Mutations in a nanobody modelled against a DUF1934 protein

The starting design was a nanobody (VHH) that lay across the strands and adjoining loops of its target, a DUF1934 domain-containing protein from Bacillota. All structures and effects on binding described here were computed by structure prediction, and none was measured in the laboratory. Residues are numbered sequentially along each chain, without an antibody numbering scheme.

Target sequence: MTKDVLVTVRGLQMTPDGDDTIEVTTTGKYYEKDGKRYLFYDEIGDDTNLIVKNSIQITEEHVSVSKKGLINAQMNFEKENKLVSVYETPYGQMEMGVYTTGICIDERDDFLELKLEYLLEINNQHVSDSEILLQIRPQTN

Starting design: QVQLVESGGGLVQAGGSLRLSCAASGFKLSSADVYWYRQAPGKEREWVAAIFSFRGRTEYADSVKGRFTISRDNAKNTVYLQMNSLKPEDTAVYYCYVYRFFSYWGQGTQVTVSA

Here is the predicted structure of the unmutated complex.
Amino acid sequence: MTKDVLVTVRGLQMTPDGDDTIEVTTTGKYYEKDGKRYLFYDEIGDDTNLIVKNSIQITEEHVSVSKKGLINAQMNFEKENKLVSVYETPYGQMEMGVYTTGICIDERDDFLELKLEYLLEINNQHVSDSEILLQIRPQTN
Amino acid sequence: QVQLVESGGGLVQAGGSLRLSCAASGFKLSSADVYWYRQAPGKEREWVAAIFSFRGRTEYADSVKGRFTISRDNAKNTVYLQMNSLKPEDTAVYYCYVYRFFSYWGQGTQVTVSA
């Protein structure tokens, strides 16, 4: 059963040069099937070549984030594990290590919150401590 | 609230120079990957240059390599594109694009290079 939802994406990145946050609210589609939660939302530009489509699969043990379009990325989160993520850019591929320190799911009536805490590495060097918070609510009207 | 504002476009003769700016508010550009794209009339938007949050690494499209330089001023939260030795085929609207957890586009600045 697919629902129209409001999706709030909050990103926190902590580096030696200081902390920084981003928060955006957009619309998306949400459904549950076979014990998995699925979230879809688009990052839209002026034409179809500028769209980044997001597909997020959520379970208690594993979260995957796939971005396709102008930016192509696959990020996988598994608590207490470092997984390789791939980030494709116009100049080529970049591989990153994502070490997940926390996956927290909070579900209440008409509300789902996912919190991901992780360390980002490039070339075995620490880049940032990061947190992604996803909040999913029914779209009003 | 994230905003990107490009500036510095204009009309210039071939062989001339311009410096474009992309000023950001609502987050730190030093923590994001910043790209310049351009779009000529009737053509698809094409990548020009990038500066990455990781160690400030820069990359350029082959068509501009050696002529364009991307840089970042963290104190002003601004990314620059220095365009030297401009050619008529560089005529386009230039866009700032930022990726960090989500995609953000500026509205663009026109660059016109006359023969």
């Amino acid at each position: 059963m697919t629902k129209d939802v409001l999706v709030t994406v909050r990103g926190l990145q902590m580096t030696p040069d200081g902390d920084d946050t981003i928060e955006v609210t957009t619309t998306g589609k949400y459904y549950e099937k076979d014990g998995k939660r699925y979230l879809f939302y688009d990052e839209i530009g002026d034409d179809t070549n500028l769209i980044v489509k997001n597909s997020i699969q959520i379970t208690e043990e594993h979260v995957s984030v796939s971005k396709k379009g102008l930016i192509n990325a696959q990020m996988n989160f598994e608590k207490e594990n470092k997984l390789v993520s791939v980030y494709e850019t116009p100049y080529g591929q970049m591989e990153m290590g994502v070490y997940t320190t926390g996956i927290c799911i909070d579900e209440r009536d008409d509300f789902l919150e996912l919190k991901l805490e992780y360390l980002l590495e490039i070339n075995n060097q620490h880049v940032s401590d990061s947190e992604i918070l996803l909040q999913i609510r029914p779209q009003t009207n | 609230q994230v905003q990107l504002v490009e500036s510095g476009g204009g009309l210039v003769q071939a062989g001339g120079s311009l410096r474009l700016s992309c000023a950001a508010s609502g987050f730190k550009l030093s923590s994001a990957d910043v790209y310049w794209y351009r779009q000529a009339p009737g053509k698809e938007r094409e990548w020009v240059a990038a500066i990455f949050s990781f160690r400030g690494r820069t990359e350029y499209a082959d068509s501009v390599k050696g002529r364009f330089t991307i840089s970042r001023d963290n104190a002003k939260n601004t990314v620059y594109l220095q365009m030297n030795s401009l050619k008529p085929e560089d005529t386009a609207v230039y866009y700032c694009y930022v990726y960090r957890f989500f995609s953000y586009w500026g509205q663009g600045t026109q660059v016109t290079v006359s023969a």

The binder's CDR3 ran along the target's strands, where its R100 formed a salt bridge with target D20, its S103 hydrogen-bonded to target E43, and F101, F102 and Y104 covered nearby surface. CDR1 met target D19, D20 and I22, while CDR2 reached target Y91, I122, Q125 and V127. Framework residues Y37, R45, W47 and W105 of the binder rested against the target loops bearing L50, L70, P90 and Y91. Each trial was compared with the working design, the best obtained up to that point.

Trial 1 made F52→I in CDR2, and the predicted effect was positive. Isoleucine packed against target Y91, as phenylalanine had. Binder A50 now also reached Y91 and binder F101 reached target L12, although binder D33 lost its hydrogen bond to target Y87. The smaller hydrophobic side chain may have let Y91 settle closer to the binder. The mutation entered the working design.

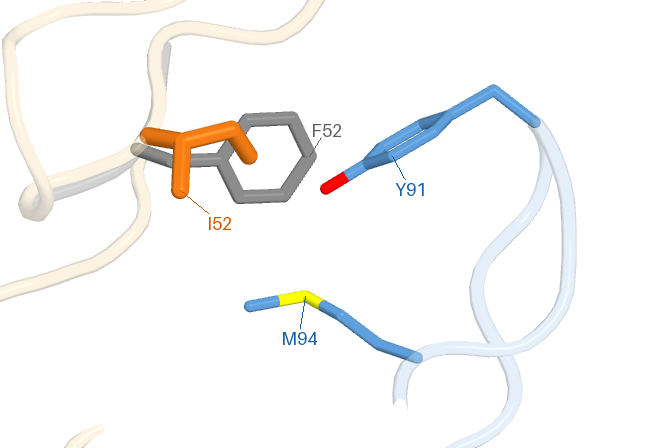
F52→I is shown near target Y91 and M94, with the old side chain gray, the new one orange and target residues blue. Here and below, any dashes link polar atoms that lie close in one sampled model; the discussion ignores those that don't recur across predictions.

In trial 2, R57→S in CDR2 was computed to be neutral. The arginine had only grazed target Y91, and serine made no persistent contact. Binder F27 also came away from target I22. Position 57 appeared to contribute little, and the working design kept its arginine.

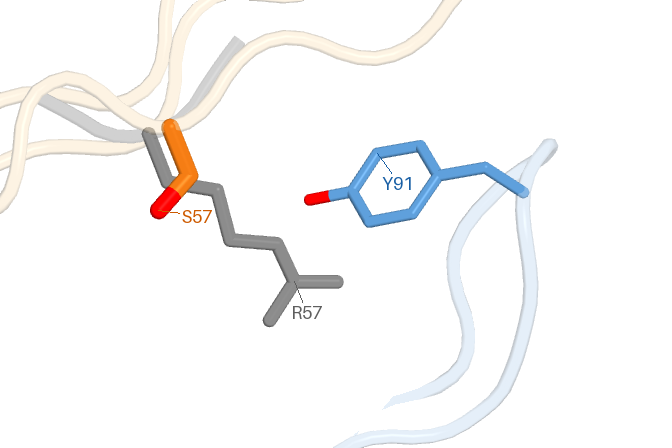
R57→S is shown beside target Y91.

Trial 3 combined F27→L in CDR1 with F101→E in CDR3, and the pair was computed to be favorable. Leucine preserved the packing on target I22. F101 had lain against target G11, L12, Q13 and I132. Glutamate retained G11 and I132, hydrogen-bonded to Q13, and bonded to target K67 through its backbone. Nearby, binder R100 exchanged a hydrogen bond to Q13 for one to the G11 backbone, binder Y104 gained target V24, and binder Y99 lost its bond to K67. This trial could not apportion the gain between the mutations, and both were carried forward.

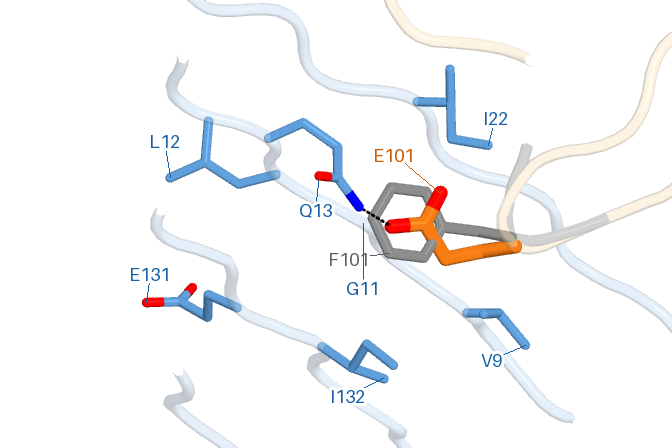
F101→E is shown among target V9, G11, L12, Q13, I22, E131 and I132.

For Y104→F in CDR3, trial 4, the predicted effect was positive. Both rings packed on target I22 and V24, and binder Y99 recovered its hydrogen bond to target K67. The tyrosine hydroxyl had shown no bonding partner on the target, so removing it probably suited this nonpolar patch. F104 became part of the working design.

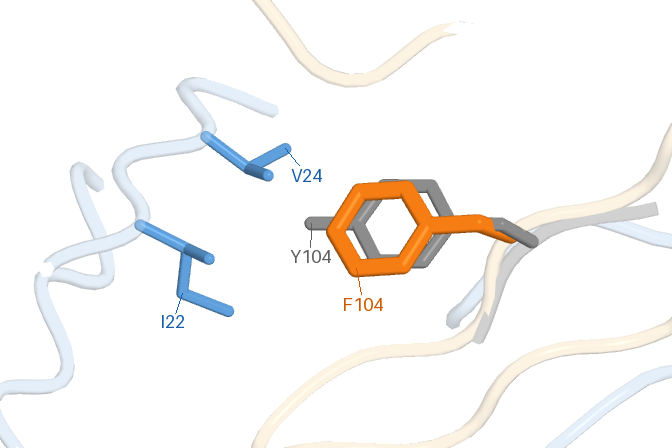
Y104→F is shown against target I22 and V24.

Trial 5 restored phenylalanine with E101→F, which was computed to be unfavorable. The ring kept target I132 and reached target V9, V65 and M75, but it gave up the packing on G11 and the hydrogen bond to Q13. Binder Y99 again lost its bond to target K67. The added hydrophobic contact apparently did not repay the lost polar interactions, which suggested that glutamate had contributed in trial 3. E101 was retained.

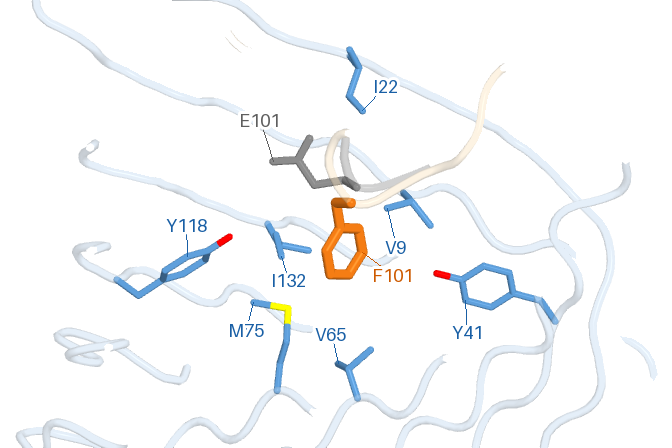
E101→F is shown with target V9, V65, M75, I132 and neighboring residues.

R100→K in CDR3, tested in trial 6, had a negative predicted effect. Lysine kept the salt bridge to target D20 and the packing on Q13, but lacked arginine's hydrogen bonds to D20 and the G11 backbone and its contact with I22. Binder E101 shifted from target G11 and Q13 toward I22, which binder F104 no longer touched. Charge alone therefore seemed insufficient, perhaps because arginine's broad guanidinium group can donate hydrogen bonds in several directions. The mutation was discarded.

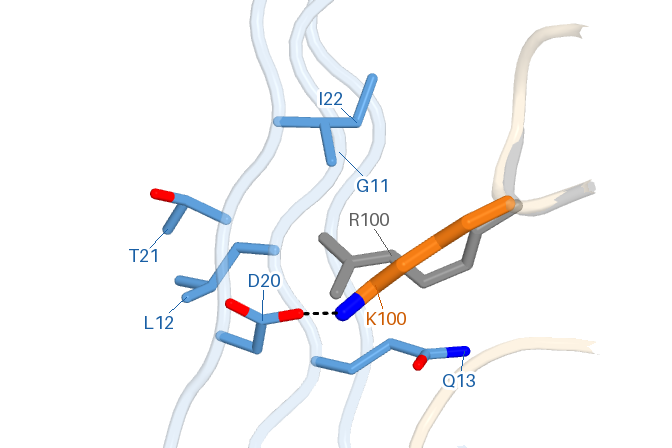
R100→K is shown near target G11, Q13, D20 and I22.

Trial 7 paired A50→M in CDR2 with F104→Y, and together they were computed to be unfavorable. Methionine added target T89 to alanine's contact with Y91, while binder I52 moved from Y91 to target M94 and binder R57 came against Y91. The tyrosine only brushed target I22 and V24, and binder E101 lost target I132. Trial 4 made the tyrosine a likely contributor, but the effect of methionine was not isolated. Neither mutation was kept.

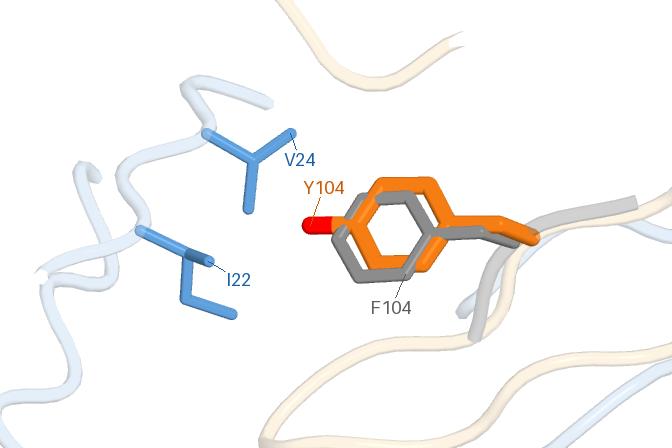
F104→Y is shown beside target I22 and V24.

The predicted effect of F104→I in trial 8 was negative. Where phenylalanine had covered target I22 and V24, isoleucine held no lasting contact. Hydrophobicity was evidently not enough, and the shorter, branched side chain probably could not reach the patch. Taken with the tyrosine results, this pointed to a ring without a polar tip, and F104 stayed.

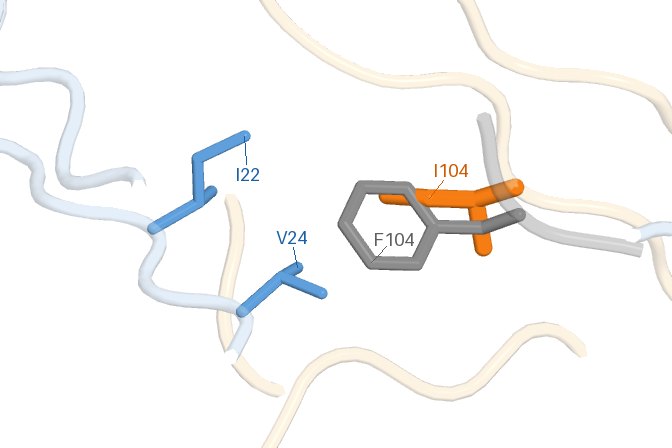
F104→I is shown with target I22 and V24.

In trial 9, A50→K was computed to be strongly unfavorable. Alanine had packed against target Y91, whereas the lysine variant could not be placed reliably on the target, leaving no new contacts to interpret. A long, charged side chain may have been hard to accommodate where the Y91 loop approached the binder so closely. The working design was unchanged.

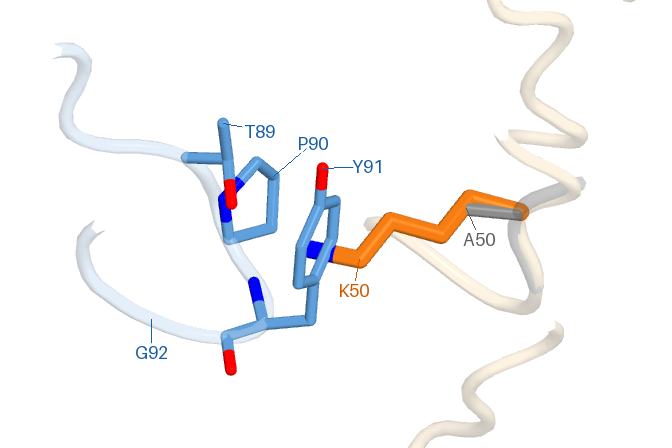
A50→K is laid onto the earlier design's pose, near target T89, P90, Y91 and G92.

Trial 10 introduced R100→F, with a negative predicted effect. The ring packed on target Q13, D20, T21 and I22, and binder E101 gained contact with I22 and a hydrogen bond to target Y118. However, phenylalanine could supply neither the salt bridge to D20 nor the hydrogen bonds to D20 and the G11 backbone. As with lysine, the loss of arginine's bonding pattern was the likely cost, and R100 was retained.

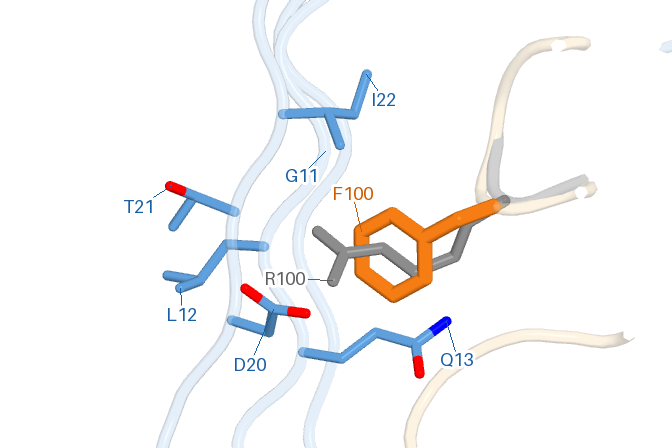
R100→F is shown among target G11, Q13, D20, T21 and I22.

Y99→N in CDR3, the mutation in trial 11, was computed to be favorable. Tyrosine had hydrogen-bonded to target K67 and packed on K67 and I71, while asparagine made only a glancing contact with I71. Binder Y35 moved from target P90 to I71, and binder Y97 lost target L70 and I71. These contacts, mostly losses, did not explain the improvement. N99 joined the working design.

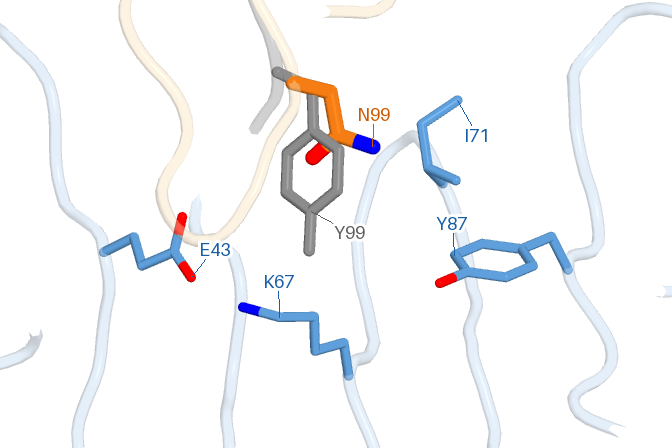
Y99→N is shown near target E43, K67, I71 and Y87.

Trial 12 reversed a charge in CDR2 with R55→E, and the predicted effect was neutral. Arginine's hydrogen bond to target Q125 gave way to a faint contact with target N123. That bond seemed to matter little, and the mutation was not adopted.

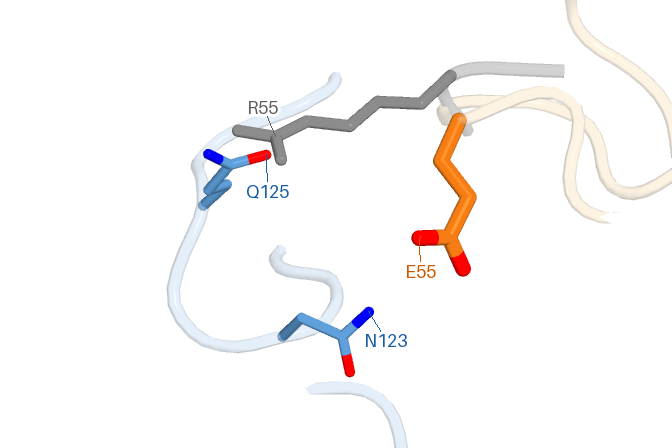
R55→E is shown beside target N123 and Q125.

For S103→K in CDR3, trial 13, the predicted effect was strongly negative. Serine had hydrogen-bonded to target E43 through both its backbone and its hydroxyl, and the lysine variant yielded no trustworthy binding arrangement. Although lysine could in principle pair with E43, its length may have been incompatible with such a close approach. Serine was kept.

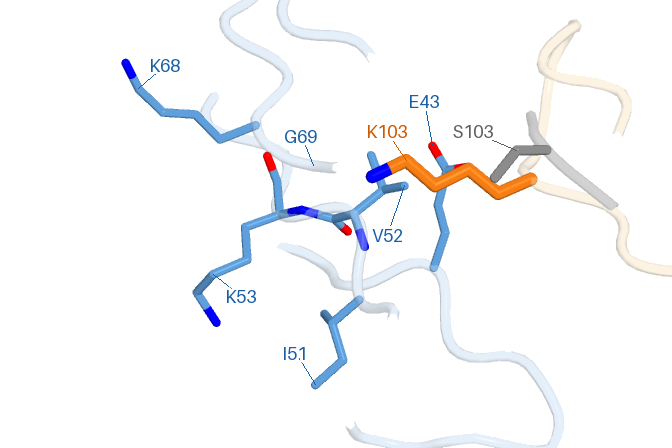
S103→K is laid onto the earlier design's pose, near target E43, V52, K53 and K68.

S103→R, in trial 14, was likewise computed to be strongly unfavorable. Serine's bonds to target E43 could not be compared with new contacts, because the placement of this variant was also uncertain. Both results were consistent with a site too tight for long side chains, or with repulsion from nearby target lysines such as K53 and K68. The working design again kept S103.

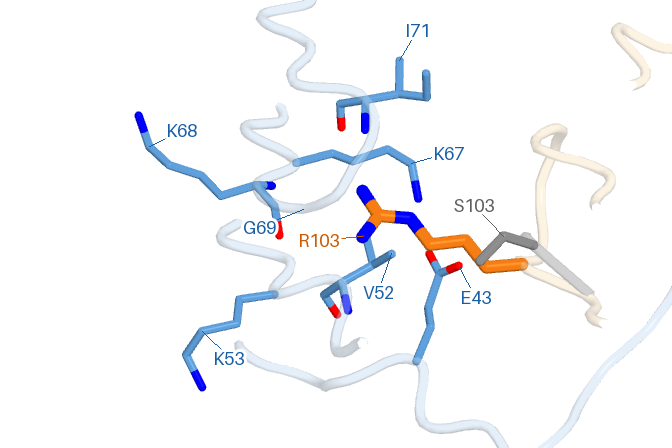
S103→R is laid onto the earlier design's pose, near target E43, K53, K67 and K68.

Trial 15 combined K28→S in CDR1 with R100→F, and the predicted effect was strongly negative. Serine kept the backbone hydrogen bond to target D20 but lost lysine's packing on it and its bonds to the backbone of target D17 and D19. Phenylalanine lay against target Q13, D20 and I22 without arginine's polar interactions, and binder E101 lost its backbone bond to target K67. The drop exceeded that for R100→F alone, suggesting a cost to removing both positive charges from this acidic stretch. However, K28→S was never tested alone, and position 99 had changed since trial 10. Neither mutation was retained.

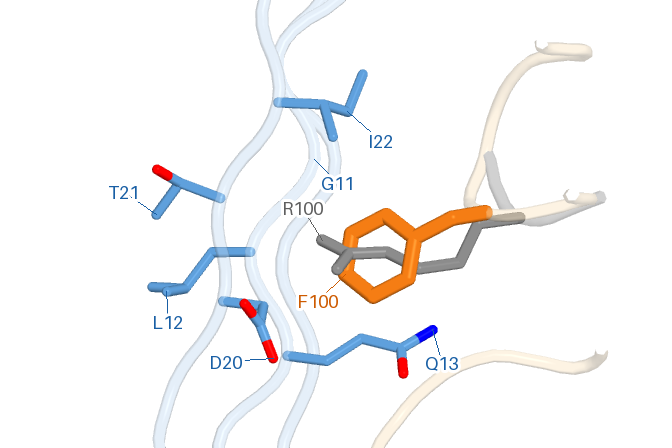
R100→F is shown with target G11, Q13, D20 and I22.

The best design overall was the one from trial 11, carrying F27→L, F52→I, Y99→N, F101→E and Y104→F. Its interface was modelled with confidence, and its predicted binding was far more favorable than that of the starting design.

Final design: QVQLVESGGGLVQAGGSLRLSCAASGLKLSSADVYWYRQAPGKEREWVAAIISFRGRTEYADSVKGRFTISRDNAKNTVYLQMNSLKPEDTAVYYCYVNREFSFWGQGTQVTVSA

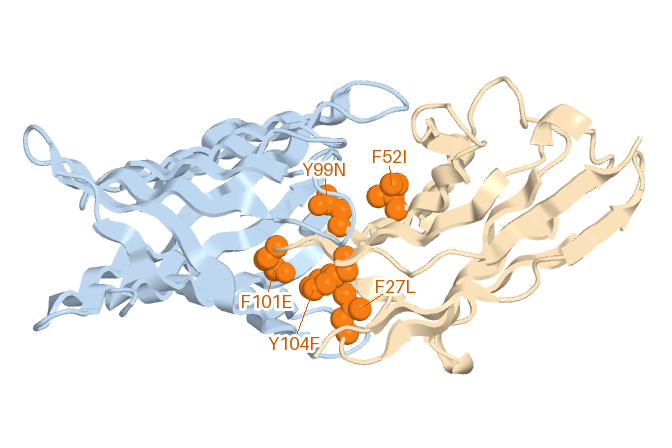
The whole final complex is shown with the target pale blue, the binder pale orange and the side chains that differ from the start as orange spheres.

The predictions favored a binder anchored through CDR3, with arginine at 100 for target D20 and the G11 backbone, glutamate at 101 for target Q13, a small hydrogen-bonding serine at 103 for target E43, and phenylalanine at 104 for target I22 and V24. They also favored asparagine over tyrosine at binder position 99, compact nonpolar residues at 50 and 52 against target Y91 and, less certainly, lysine at 28 beside target D17 to D20. Binder F102, F54 and the framework contacts persisted but went untested, while positions 55 and 57 tolerated the substitutions tried. The models disfavored lysine or phenylalanine at 100, phenylalanine at 101, tyrosine or isoleucine at 104 and, above all, long, positively charged side chains at 50 or 103.